# Shaping a nanobody against CheW

The target is the bacterial protein CheW: MQLCTFKLGDYFFGVDVEKVQEVIRHQEMTRIPLAKKEIRGLINLRGQIVTAVDLRLLLGLSKFSDSDEPMNIIICDDDGAVSFQVDEIGDVLDVDESSFEYPPETLKGIARELIQGAYKLTDRLLLVLDADKAVEVTA

The starting nanobody, with each chain numbered sequentially: QLQLVESGGGLVQAGGSLRLSCTASGSLDLMGWFRQGPGKEREFVAVINLDDGSTYYVDSVKGRFTISRDNAKNTLYLQMNSLKSEDTAVYYCAALYLSRPLRQYWGKGTRVTVSS

The two are predicted to dock like this:
């Protein structure tokens, strides 16, 4: 299984590479006043309108500030595309299913629903984002 | 799937008025109007939170435009008064299902042309 890896603060994440349309640098965004705080705005990606989401905040971490310029991971599905904004992009990694662990029972709330599990790497834990659920999160 | 249908666009002289309408169905939390002028990016005009009725307008339309909803008809309106040539654009109705906050739905747009 190949994962597109990224950082959110001190955490190391991966998402199924087959779900990733592309990775792009910070883009100018159109405001959506009164939107939920996780929604940073709209990105015009070559005529395709893409909702930009603060993935830190969606997972219960400290949100990006207005001065931050996060990277964008464009996730696509049948209904269109969404940008998850992240701190840094890592490499694509192959992971061995034998090292998979289900999410810990202490993980709760939205983060529990959005994290499929983890892979133990030599020096750190790689958390797996469920791209489909992250796109469909209920408020 | 949500369907959004705009109407009410047209040609109007500066200082005139138009009322845009948008029909939508389903349980909606946030709706609004965006516009795209010639050679410009789509920009925010007005939004309404359908739960509490709060509204927000871009500064350039405050006092001239009013967003409203008729719950019985499931219709969103944009009343546009004192129109200026810079208001010329395609106006889009938008809906955000906050039970799925990562998605947006758009109508096809209705053209408003303000002649001087």
């Amino acid at each position: 299984m190949q994962l597109c890896t990224f950082k959110l603060g001190d955490y190391f994440f991966g998402v199924d590479v087959e779900k990733v349309q592309e990775v792009i640098r910070h883009q100018e965004m159109t405001r959506i006043p009164l939107a939920k705080k996780e929604i940073r705005g709209l990105i015009n990606l070559r005529g395709q309108i893409v909702t930009a989401v603060d993935l830190r905040l969606l997972l219960g971490l400290s949100k990006f500030s207005d001065s931050d310029e996060p990277m964008n991971i464009i996730i696509c599905d049948d209904d269109g595309a969404v940008s998850f904004q992240v701190d840094e992009i890592g490499d694509v990694l192959d992971v061995d299913e034998s090292s998979f662990e289900y999410p810990p029972e202490t993980l709760k709330g939205i983060a529990r629903e959005l994290i499929q599990g983890a892979y133990k790497l030599t020096d750190r834990l790689l958390l797996v984002l469920d791209a489909d659920k992250a796109v469909e999160v209920t408020a | 799937q949500l369907q959004l249908v705009e109407s009410g666009g047209g040609l109007v002289q500066a200082g005139g008025s138009l009322r845009l309408s948008c029909t939508a169905s389903g349980s909606l939390d946030l709706m609004g109007w965006f516009r795209q002028g010639p050679g410009k990016e789509r920009e925010f005009v007005a939004v309404i939170n359908l739960d509490d009725g709060s509204t927000y307008y871009v500064d350039s339309v405050k006092g001239r435009f009013t967003i409203s909803r008729d719950n019985a008809k499931n219709t969103l309106y944009l009343q546009m008064n004192s129109l200026k040539s810079e208001d010329t654009a395609v106006y889009y109705c938008a809906a955000l299902y906050l039970s799925r906050p990562l998605r947006q739905y758009w109508g096809k747009g209705t053209r408003v042309t303000v002649s001087s």

Nothing here was measured: all structures and effects on binding are computed predictions.

## The CDR3 loop

The binder's L96 rests against CheW's I32, while its S99 grazes the target's E136 to T138. Is binding better after L96->I + S99->N? No, it is predicted to be worse. No reliable pose emerges to explain why, and the starting design remains the template, the best so far, on which each step builds.

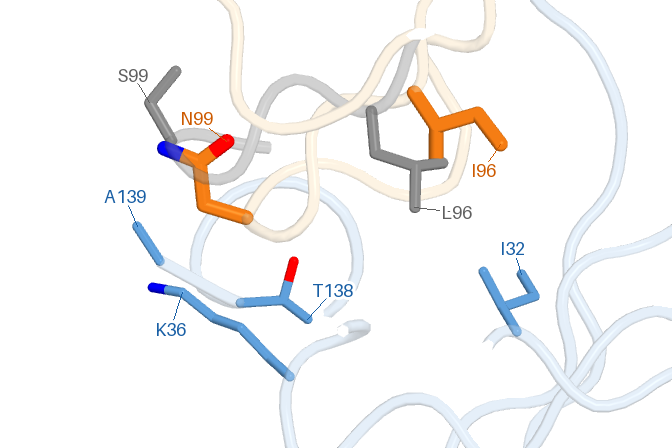
L96->I + S99->N near CheW's I32 and T138, with old side chains gray, new ones orange and target residues blue. Throughout, dashed lines are the polar contacts of just the one model drawn; the text counts only contacts that most of the models share.

L98->V shortens a binder side chain lying against CheW's K36. Does it enhance affinity, reduce it, or neither? The prediction is roughly neutral, so the template stays. Valine finds no lasting contact, but the binder's Y97 takes over at K36, which may compensate.

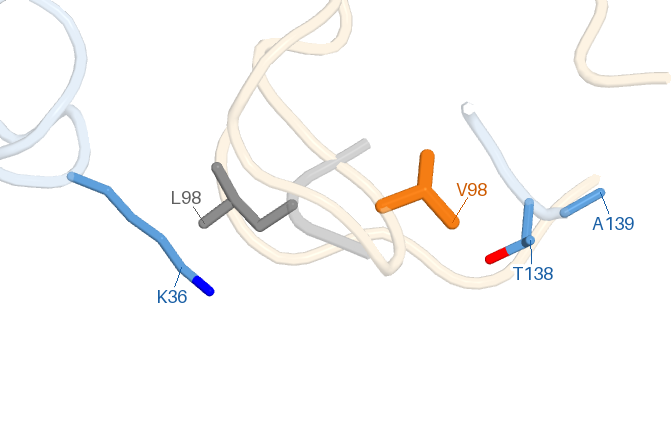
L98->V near CheW's K36, T138 and A139.

The binder's R100 forms a salt bridge with CheW's E136, and its P101 only brushes the target. How would R100->S + P101->S change engagement? Modelled engagement stays about the same, and the pair is dropped. New backbone hydrogen bonds to CheW's V135 and V137 may offset the lost bridge.

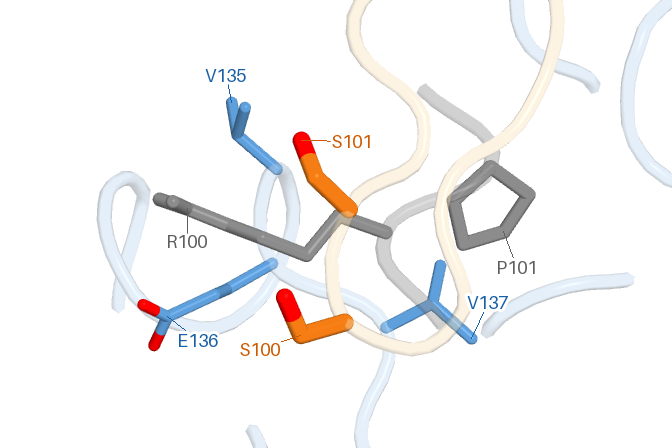
R100->S + P101->S by CheW's V135 to V137, with the old binder overlaid on the new pose.

The binder's Q104 hydrogen-bonds to CheW's T51 and the backbone of I49. Is Q104->N positive, negative or null for predicted affinity? Null, most likely, so glutamine stays. The shorter amide loses I49 but still reaches T51, suggesting that the I49 bond is dispensable.

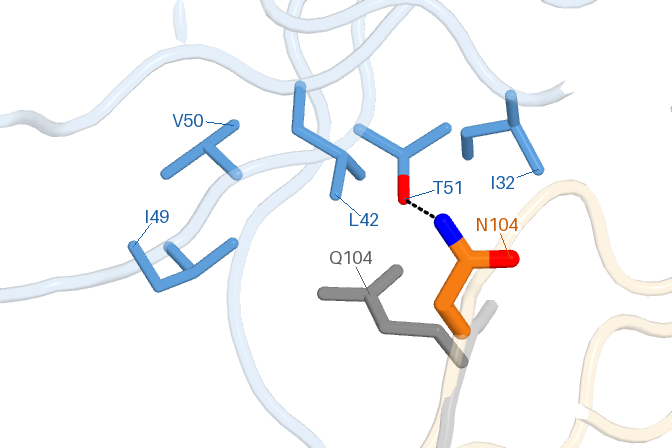
Q104->N beside CheW's I49 and T51.

## Around CheW's D79 and V82

The binder's L102 nestles among CheW's V53, V82, F84 and V135, and its backbone bonds to T51. Does L102->A reduce affinity? No, it raises predicted affinity, and this design becomes the template.

Alanine only skims CheW's D77 and D79 to V82, but the binder's F44, L98 and Q104 gain packing against the target's R31, A35 and I49, respectively. Removing bulk may let the rest of the interface settle closer.

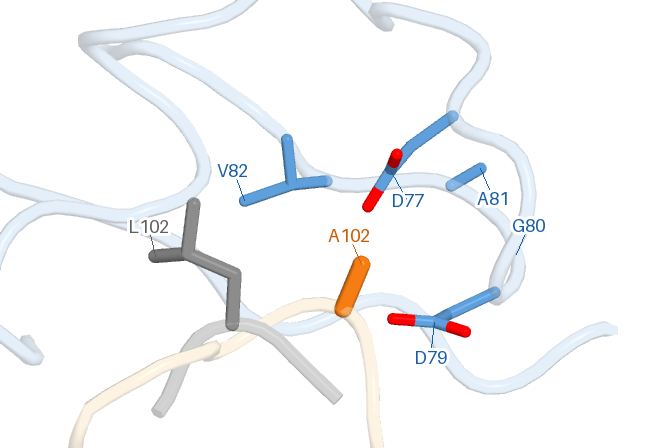
L102->A near CheW's D79 to V82, with the old binder overlaid on the new pose.

The binder's R103 lies against CheW's D79 and forms a salt bridge with it. Does R103->F improve binding? No, the prediction is far worse, and arginine stays. The variant has no dependable pose, so the lost charge pair is only a possible cause.

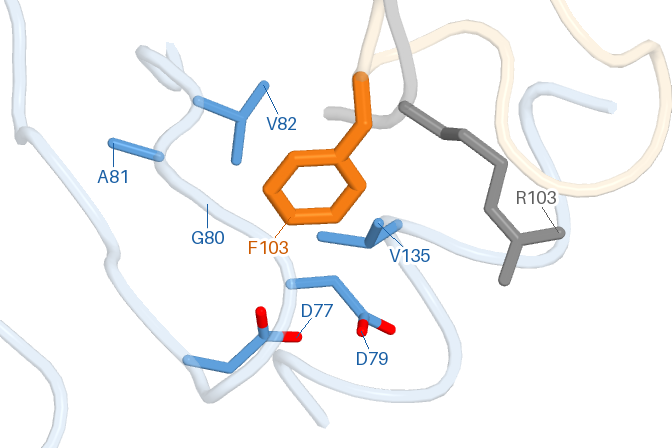
R103->F near CheW's D77, D79, V82 and V135.

L28->I + Q104->V changes one binder residue with no lasting target contact and another that bonds to CheW's I49 and T51. Is the pair enhancing, reducing or neutral? It is computed to be about neutral and is not kept. I28 makes no steady contact either, while V104 grazes CheW's I32, L42 and T51. Glutamine's hydrogen bonds apparently bring little net benefit.

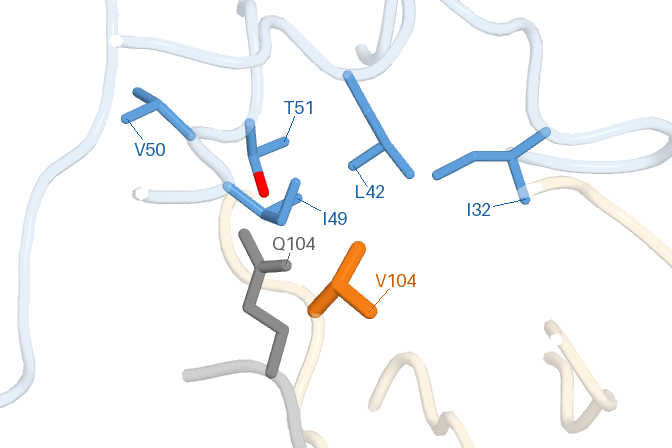
Q104->V near CheW's I32, L42, I49 and T51.

The binder's L30 sits against CheW's L34 and A35, its R100 now bridges to D79 and E136, and its A102 skims the D79 region. What does L30->T + R100->N + A102->N do to engagement? It greatly weakens predicted engagement, so the template holds. The step removes both a hydrophobic contact and a charge, but without a trustworthy pose the blame cannot be divided.

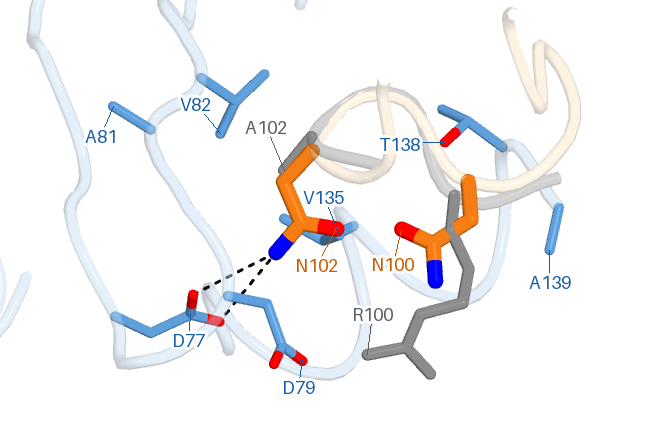
R100->N + A102->N near CheW's D77, D79 and V135.

D29->Y + R103->F replaces a binder aspartate with no steady partner, along with the arginine paired to CheW's D79. Is that positive, negative or null? Most likely negative for predicted affinity, and it is set aside.

The pose shifts. Y29 lies against CheW's A35 and K36 and bonds to the K36 backbone, while F103 covers the target's D77, D79 to A81, and V135. However, framework contacts with CheW's T30 and R31 disappear. The setback is smaller than with R103->F alone, suggesting that the tyrosine helps here.

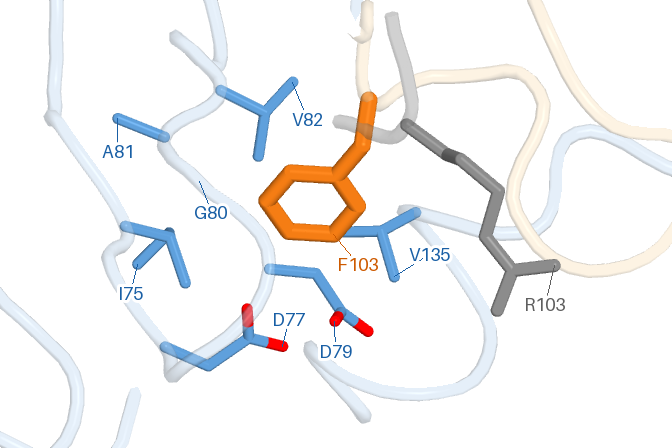
R103->F among CheW's D77, D79, A81 and V135.

R103->K keeps a positive charge where the binder bridges to CheW's D79. Does it lower affinity? No, predicted affinity is about the same, and the template is unchanged. Lysine touches D79 without the salt bridge, and new contacts from the binder's S99 and P101 to CheW's V137 may make up the difference.

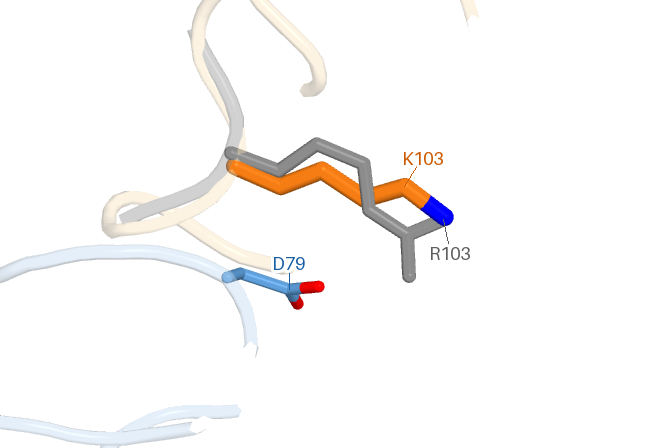
R103->K beside CheW's D79.

The binder's D51 has no regular contact with the target, whereas its R103 pairs with CheW's D79. Is binding better after D51->E + R103->F? No, it is predicted to be much worse, and neither is kept. E51 finds no partner, and F103 merely brushes CheW's T51. The salt bridge seems to be given up with no packing in return.

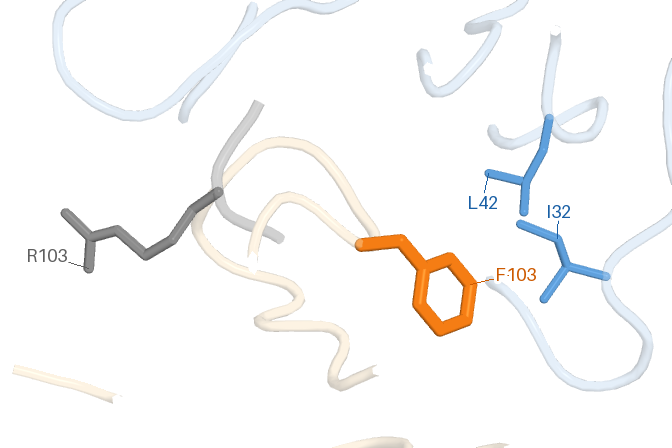
R103->F with CheW's I32 and L42, the old binder overlaid on the new pose.

R100->S + A102->L + R103->K replaces both binder arginines that bridge to CheW's D79, plus the lightly touching alanine. Does this enhance affinity, reduce it, or neither? It reduces computed affinity and is discarded. L102 meets CheW's A81, V82 and V135, but neither S100 nor K103 forms a salt bridge. Lost charge pairing and restored bulk could both contribute.

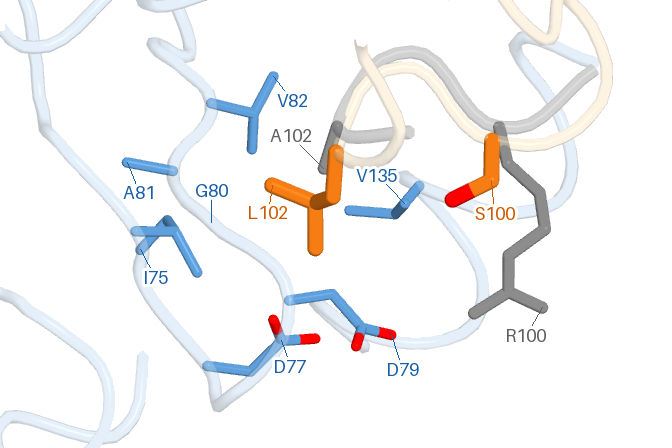
R100->S + A102->L near CheW's D79, V82 and V135.

The binder's R100 bridges to CheW's D79 and E136 and also leans on E136. How would R100->G alone affect engagement? Modelled engagement weakens sharply, so arginine stays. Glycine only grazes CheW's T138, and contacts with the target's T30 and R31 vanish. Since serine was tolerated alongside P101->S in the starting design, the cost may reflect glycine's flexibility or this template's greater reliance on the charge.

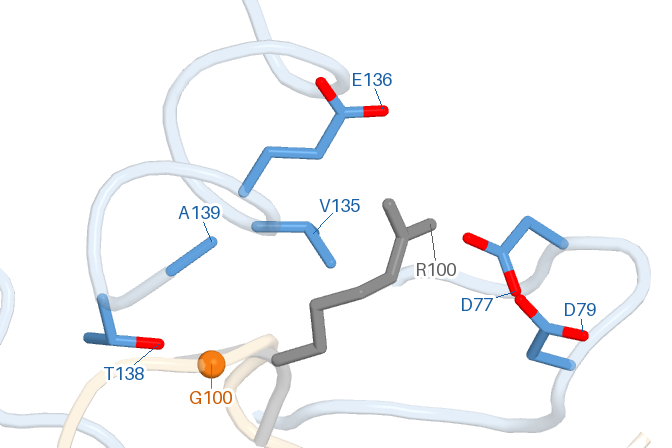
R100->G near CheW's D79, E136 and T138.

The binder's D29 has no steady partner, its R103 pairs with CheW's D79, and its Q104 bonds to the target's I49 and T51. How does D29->Y + R103->F + Q104->V rate for predicted affinity? Positive, most likely, and all three enter the template.

Y29 again holds CheW's A35 and K36, and F103 covers its earlier patch plus V82. Only Q104->V separates this design from the unsuccessful D29->Y + R103->F, so valine makes the difference in this setting. It makes little contact itself, but its smaller size may help the loop seat the aromatic ring.

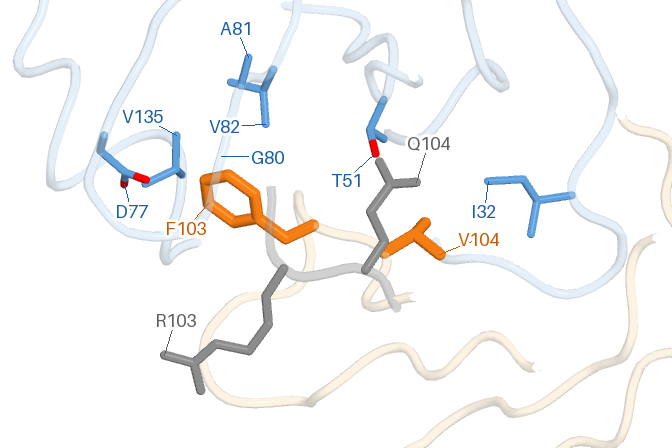
R103->F + Q104->V near CheW's I32, T51, V82 and V135.

## The CDR1 and CDR2 loops

Neither L28 nor D51 of the binder touches CheW consistently. Does L28->I + D51->E reduce affinity? No, predicted affinity rises, and both are carried forward. I28 still has no steady contact, but E51 forms a salt bridge with CheW's K36, plausibly thanks to glutamate's longer reach. That bridge was absent with D51->E + R103->F, so it seems to depend on context, and neither substitution was tested alone.

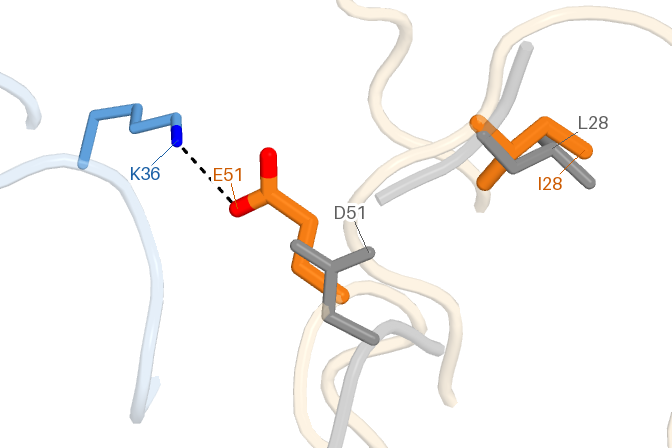
L28->I + D51->E with CheW's K36.

## The whole interface

The best design combines L28->I + D29->Y + D51->E + L102->A + R103->F + Q104->V. It is predicted to bind far better than the start, with a confidently modelled interface.

Its sequence: QLQLVESGGGLVQAGGSLRLSCTASGSIYLMGWFRQGPGKEREFVAVINLEDGSTYYVDSVKGRFTISRDNAKNTLYLQMNSLKSEDTAVYYCAALYLSRPAFVYWGKGTRVTVSS

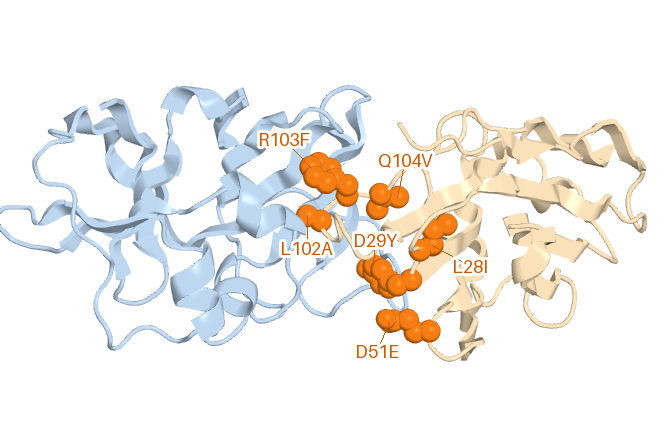
The final complex, with CheW pale blue, the binder pale orange and changed side chains as orange spheres.

The predictions favor a hydrophobic base. The binder's L30, F34, F44, V47 and Y56 cover CheW's R31 to A35, and its W106 meets the target's L42 and I49. Binder E41 and R42 add hydrogen bonds to CheW's N44 and T30. Around the target's K36, the favored partners are tyrosine at binder position 29 and glutamate at 51.

In CDR3, the predictions favor arginine at 100 to pair with CheW's acidic D77 and D79, a small residue at 102, and phenylalanine at 103 against the patch around the target's V82 and V135, provided Y29 and V104 accompany it. They disfavor glycine at 100 and phenylalanine at 103 without those companions.